# Substitutions in a minibinder against MinC

The binder covers a broad surface of MinC, the probable septum site-determining protein of Clostridium botulinum. On one side, its first strand pairs with a target strand while its first helix lies across a largely hydrophobic sheet. On the other, its second helix and second strand meet a helix and an exposed strand edge of the target. All structures and binding outcomes described here are computational predictions, not measurements.

Target sequence: MHKDGVLIKGNREGINATIDMEKFASFEDMLNMLIKKLSKGKHFYKGTTLILNVNLSLIKKNDIKKLKESLLNEIELNEIIFEQLEQESNIQTKIFNGVYEGKTKFIRRTVRSGQCLNYPGNIVIIGDVNSGAEVHAAGNIIVLGSLKGSVNAGNTGNKKSIIAAFLLEPEILKIADVITISPDGLDKPRYPEIAKVKDGTIIVEPYLANKYI

Starting binder, 70 residues: SSDFPGVEVEITGEITEEVLSRIMRDGADLIREAKEKGFDDLEFLSKLIQILARIAKDANLKIRIKLNLR

A model of the two together, with the target as the first chain:
Amino acid sequence: MHKDGVLIKGNREGINATIDMEKFASFEDMLNMLIKKLSKGKHFYKGTTLILNVNLSLIKKNDIKKLKESLLNEIELNEIIFEQLEQESNIQTKIFNGVYEGKTKFIRRTVRSGQCLNYPGNIVIIGDVNSGAEVHAAGNIIVLGSLKGSVNAGNTGNKKSIIAAFLLEPEILKIADVITISPDGLDKPRYPEIAKVKDGTIIVEPYLANKYI
Amino acid sequence: SSDFPGVEVEITGEITEEVLSRIMRDGADLIREAKEKGFDDLEFLSKLIQILARIAKDANLKIRIKLNLR
């Protein structure tokens, strides 16, 4: 790793900063060094993307806040992308970021009646999908909340795609070309469920009851 | 249930059954803790990032978090 804990390189995607947090007593100390180094090239970095390669397992709420505030005030970046620090060679492998079939997007929101989300990969919604809302994905759809709207997973034809929710009460489930309309509402289990295609039809089964170990 | 305006979280790689199980379980635990302790949006986001970073590391997946500064 580099001596001062911050290595900056430019590429076609923007500015890449690789951070060795072991070289710093705190996140604030790392941020001060980062700003110091970025300030030297300030006019080249304005309006660009900063890609920050760092150990994300230890990041705290104030770290995000300070980083955002400091970089807005000092460097005028357009966006910051955090990536998990791996091996040194991983800095050079960003070209693989365009693989749609392997991408999963995490969104914290409620999808409300009349709203429609569409994503060419997998989607995880941390929130609810209300009646009258629609979610469409090329891959899997996972709802960490109540799914009461209509969802269309595997919309490129992938029958191995799944739909999962903490509370699965959909209007319409579609996986690839297989569709089912929600049965009449009776007592609903209070456990997560998964919907998948088996033998040409969509089946719904308990999920975490078999996997909570 | 507030949105993270200007924040996008993405994992690249195959979401196996094991990864899905961890996302569902750890996500449920986070949502419960957030309700009990009254997490603001930034606390929730930081905890989510920590969970996903650990899952991604254990499963050899790439994690990317994008903050728009506009």

Each round alters the incumbent, the best design so far, and is compared with it. Substitutions carry forward only when the variant becomes the new incumbent.

## Round 1: I11L + S21I

I11L + S21I ranks slightly higher than the start and becomes the incumbent. In the first strand, L11 keeps the backbone hydrogen bond to MinC T104 and the packing against MinC F106. In the first helix, I21 still touches MinC Y207 but loses a backbone hydrogen bond to it. A nonpolar side chain may suit that ring, though the contacts do not clearly explain the gain.

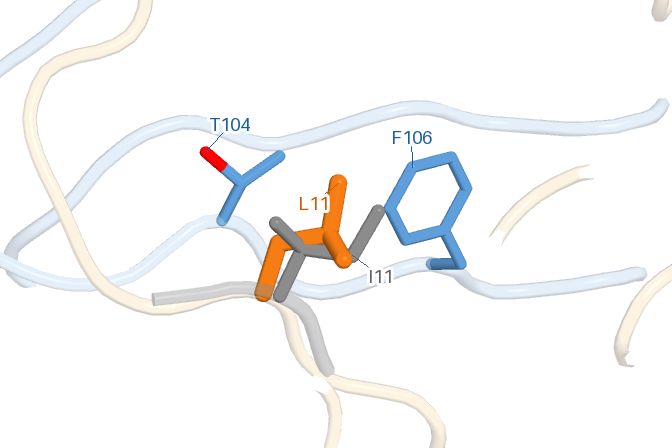
I11L beside MinC T104 and F106, with the old side chain in gray, the new one in orange and target residues in blue. Only one of the repeated predictions is pictured each time, with dashes for its possible hydrogen bonds; the text goes by what most predictions agree on, which may be fewer bonds.

## Round 2: V9W + G13H + L52V

V9W + G13H + L52V ranks far lower. Binder positions 9 and 52 still touch MinC F106, but W9 loses the backbone pairing with it. In the loop, H13 adds contacts with MinC F96 and E101, while binder M24 leaves MinC I142 and A164. Disturbed strand pairing and helix packing may outweigh the additions.

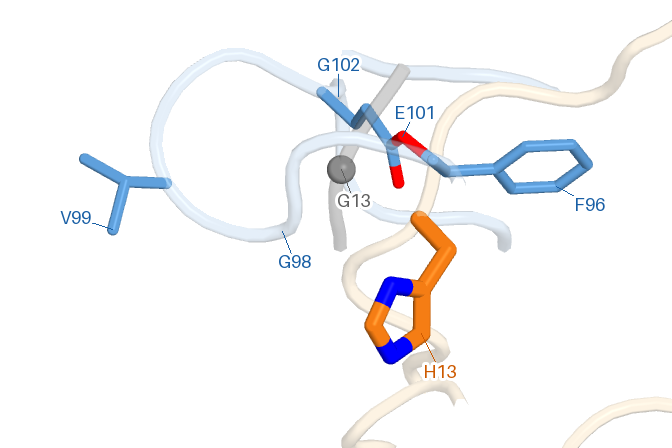
G13H with MinC F96, E101 and G102.

## Round 3: F44D + A53I

With F44D + A53I, both in the second helix, the design ranks lower. Binder F44 lies against MinC R108 and I126, whereas D44 forms a salt bridge with the arginine and loses the isoleucine. I53 touches MinC L56 as alanine does. The charge pair may be a poor exchange for aromatic packing.

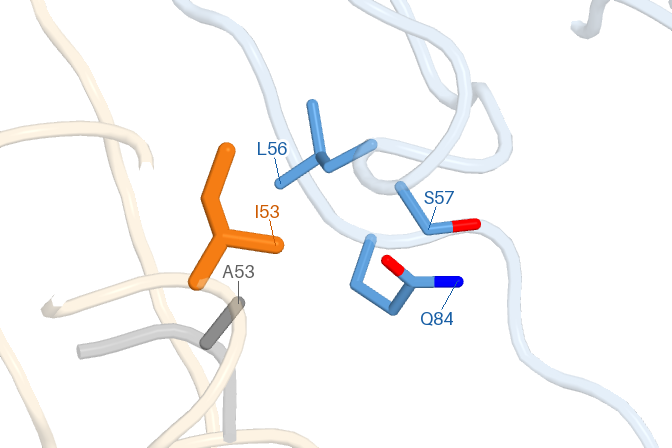
A53I with MinC L56, S57 and Q84.

## Round 4: G13Y + R25V

The pair G13Y + R25V ranks lower. Y13 keeps the backbone bond to MinC G102 and reaches MinC E86, K94, I95 and E101. In the first helix, V25 gives up arginine's contact with MinC Y212 and only grazes MinC L208. A large residue at position 13 again adds contacts in a variant that falls behind, though either substitution could be responsible.

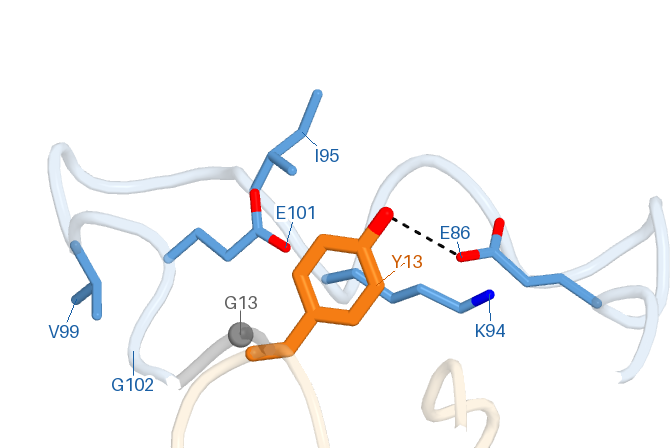
G13Y among MinC E86, K94, I95, E101 and G102.

## Round 5: I23F + L69N

I23F + L69N ranks about level, so the incumbent stays. In the first helix, F23 meets the same MinC F106 and V124 as isoleucine. Near the binder's end, N69 trades leucine's packing and its backbone pairing with MinC N78 for hydrogen bonds to MinC L72 and N73. The new polar contacts may offset the loss.

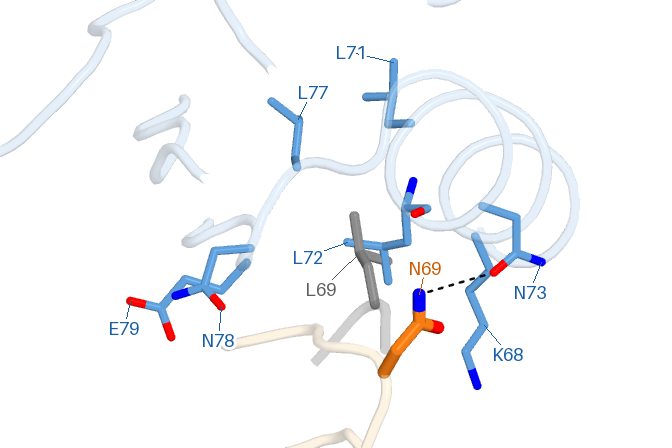
L69N with MinC K68, L72, N73 and N78.

## Round 6: I49M + L67I

The variant I49M + L67I ranks higher and takes over as incumbent. In the second helix, M49 keeps MinC I59 and exchanges MinC L56 for F82. In the second strand, I67 preserves leucine's contacts with MinC K68 and F82 and its backbone bond to MinC I80. Both side chains now meet the same target ring, which suggests a better hydrophobic fit, though neither can be credited alone.

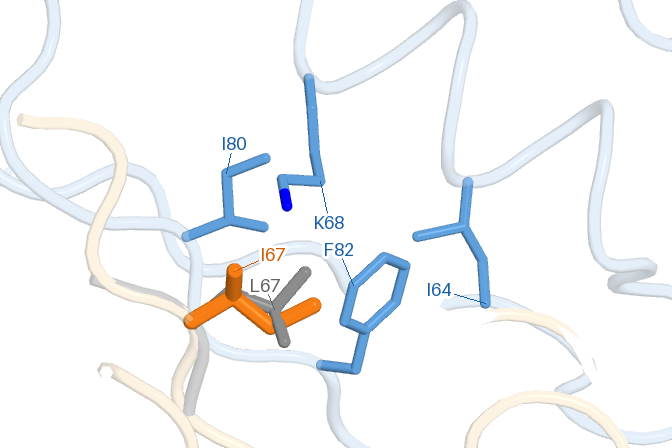
L67I with MinC I64, K68, I80 and F82.

## Round 7: E10Q + G27F

E10Q + G27F ranks lower. Q10 retains the hydrogen bond to MinC Y119 but loses glutamate's salt bridge and packing with MinC K103. From the first helix, F27 reaches MinC F106, I126 and L144, while binder M24 loses that leucine. The missing charge or crowding by the new ring could account for the drop.

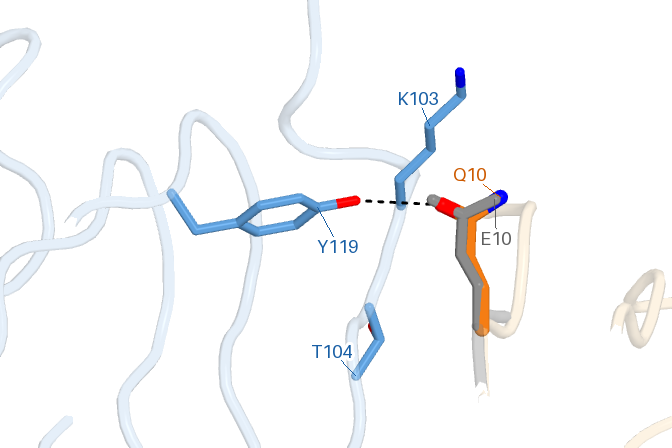
E10Q with MinC K103, T104 and Y119.

## Round 8: D3W + F44E

Introducing D3W + F44E lowers the rank. In the opening loop, W3 reaches MinC I126 but gives up the backbone pairing with MinC R108. E44 forms a salbridge to that arginine and leaves MinC I126, much as D44 does in round 3. Together these rounds suggest that position 44 is better hydrophobic than acidic.

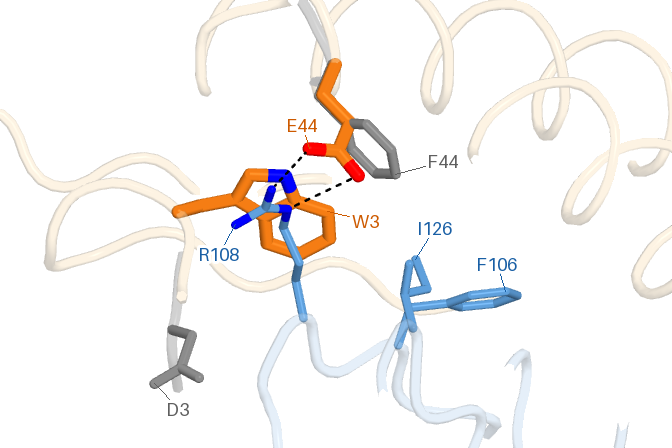
D3W + F44E near MinC F106, R108 and I126, with the old binder laid onto the new pose.

## Round 9: A34S + K57V

A34S + K57V leaves the rank essentially unchanged and is not kept. Neither original residue has a lasting target contact. S34, in the first helix, just brushes MinC R108, and V57, in the second, rests against MinC Q84. These peripheral contacts appear to add little.

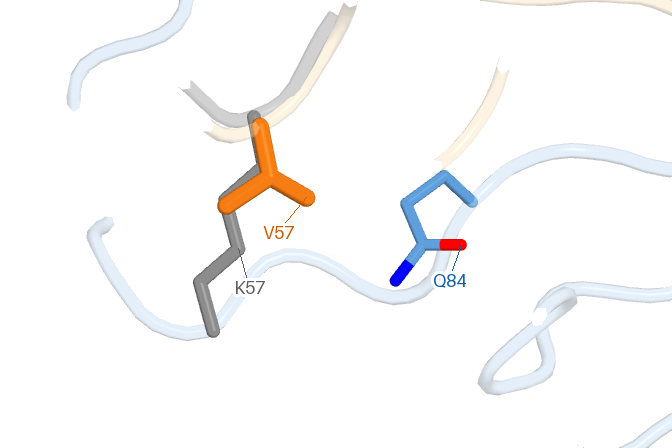
K57V beside MinC Q84.

## Round 10: K66Y + I67L

K66Y + I67L, in the second strand, ranks lower. Y66 stays against MinC I81 but loses lysine's salt bridge to MinC E79. The restored L67 keeps its backbone pairing and its contact with MinC F82, while shifting from MinC K68 to I80. Either the lost charge pair or the altered packing may matter.

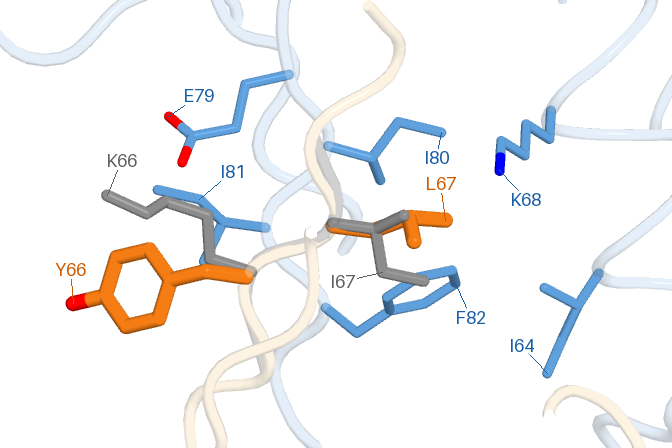
K66Y + I67L with MinC K68, E79, I80, I81 and F82.

## Round 11: S46A + N60G

With S46A + N60G the rank is about the same, and the incumbent stands. In the second helix, A46 lies against MinC K60 and K61 just as serine does, so the hydroxyl seems dispensable. The loop residue G60 only skims MinC Q92 through I95.

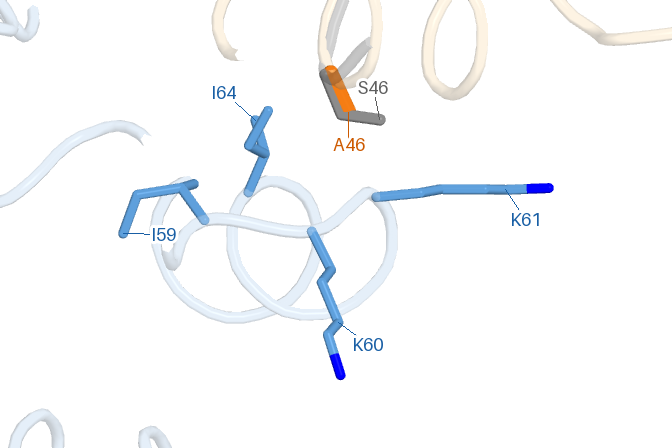
S46A with MinC I59, K60, K61 and I64.

## Round 12: I15A + S46W

I15A + S46W roughly ties with the incumbent, which stays. The loop residue A15, like isoleucine, makes only glancing contact around MinC T104 and N122. W46 adds packing with MinC I64 and a hydrogen bond to the backbone of MinC I59, while binder D3 and F4 lose contacts with MinC R108. Position 46 appears to have room for bulk, with no evident net benefit.

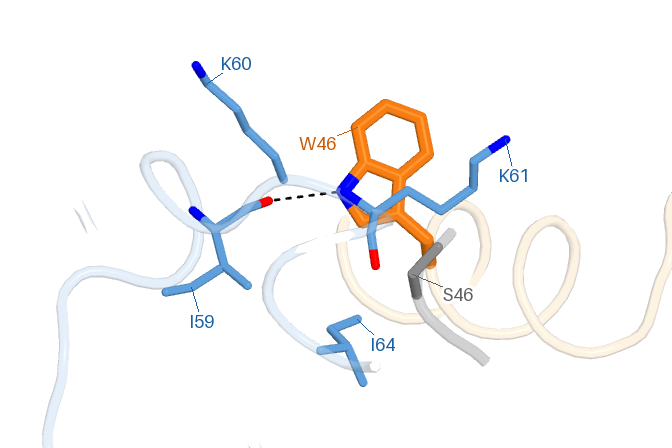
S46W with MinC I59, K60, K61 and I64.

## Round 13: M49Y + I65D

The combination M49Y + I65D ranks far lower. Y49 touches MinC L56 in place of I59 and F82. D65 keeps the second strand's backbone bond to MinC F82 but brings a charge beside a hydrophobic patch. A rigid ring and a possibly buried carboxylate could each disrupt this region.

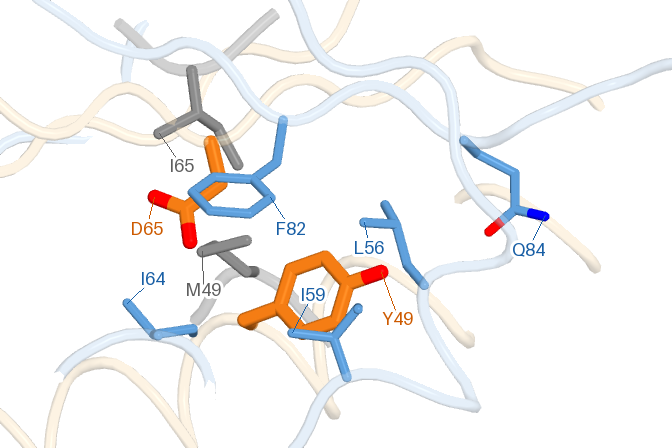
M49Y + I65D with MinC L56, I59 and F82.

## Round 14: M24I + M49I

M24I + M49I ranks lower. Binder M24 spreads across MinC I142, L144, A164, A165, F166 and Y207, of which the shorter, branched I24 retains only I142 and Y207. Binder I49 moves from MinC F82 back to L56. Methionine's reach and flexibility plausibly help at one or both sites.

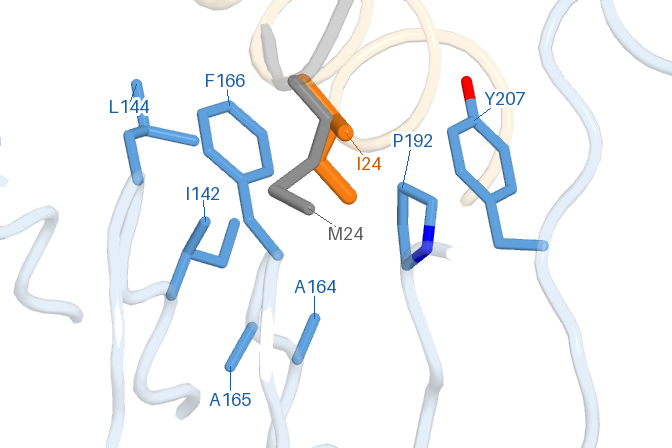
M24I among MinC I142, L144, A164, F166 and Y207.

## Round 15: L11Y + S46D

With L11Y + S46D, the design ranks far lower. Y11 preserves leucine's contacts and adds packing on MinC T104. D46 stays against MinC K60 and K61 without forming a salt bridge. Elsewhere, binder E10 loses its salt bridge to MinC K103, but the local contacts do not explain so large a fall.

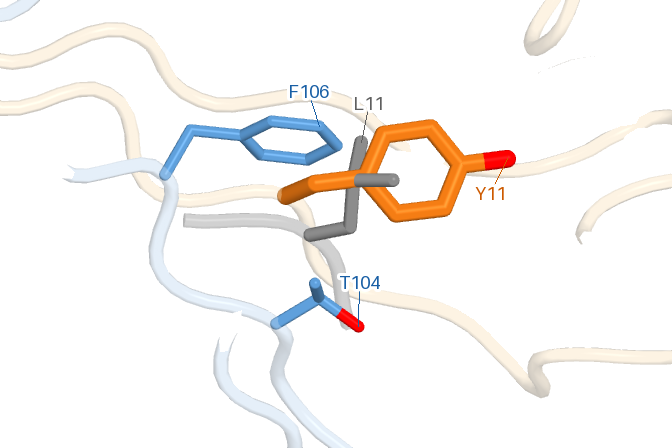
L11Y beside MinC T104 and F106.

## Round 16: I15L + L20I + R70N

I15L + L20I + R70N ranks slightly higher and becomes the incumbent. L15 settles against MinC T104 and N122, which isoleucine hardly reaches. In the first helix, I20 keeps MinC I142 and I162 and adds MinC N140. The terminal N70 remains marginal, near MinC N78. Closer packing at positions 15 and 20 is a plausible, though unisolated, source of the gain.

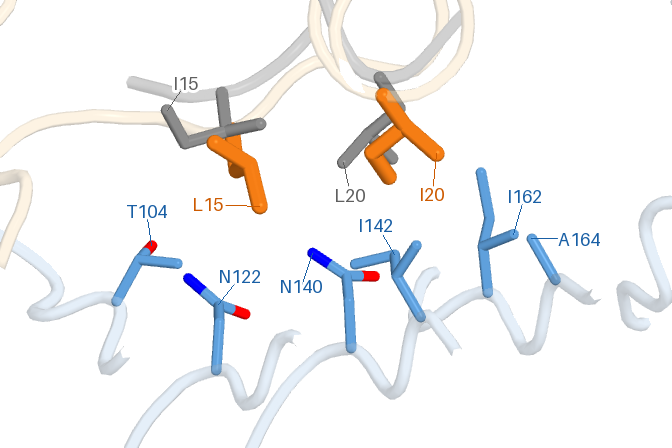
I15L + L20I with MinC T104, N122, N140, I142 and I162.

## I11L + I15L + L20I + S21I + I49M + L67I + R70N

The best design overall combines the substitutions of rounds 1, 6 and 16. It ranks far higher than the start, and its interface is predicted with confidence.

Final binder: SSDFPGVEVELTGELTEEVIIRIMRDGADLIREAKEKGFDDLEFLSKLMQILARIAKDANLKIRIKINLN

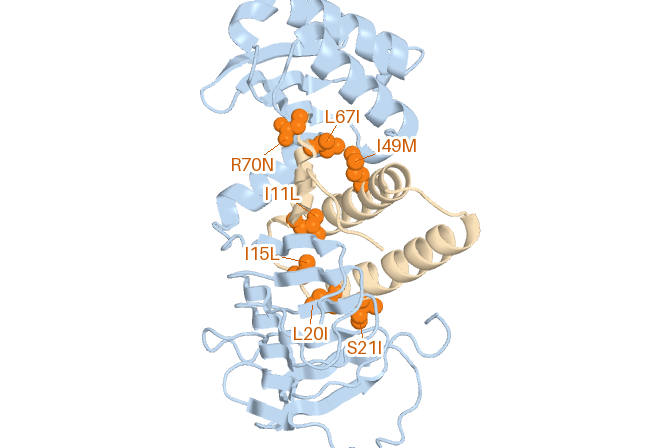
The whole final complex, with MinC in pale blue, the binder in pale orange and side chains that differ from the start as orange spheres.

## What MinC wants from a binder

The predictions favor backbone pairing along both target strand edges: binder positions 9, 11 and 13 with MinC F106, T104 and G102, and positions 65, 67 and 69 with MinC F82, I80 and N78. Between these edges they favor fitted hydrophobic side chains. Binder M24 spans the sheet, F44 covers MinC I126, and M49 and I67 meet MinC F82, supported by aliphatic residues at 11, 15, 20 and 21. An acid at binder position 10 complements MinC K103, and lysine at 66 suits the neighborhood of MinC E79.

Because substitutions come in groups, the preferences at single positions are inferences. Binder positions 23, 34, 57, 60 and 69 appear to tolerate the changes tried, and 46 accepts alanine or tryptophan. The predictions disfavor variants with bulky rings at 3, 9, 11, 13, 27, 49 or 66, acids at 44, 46 or 65, or isoleucine in place of both interface methionines.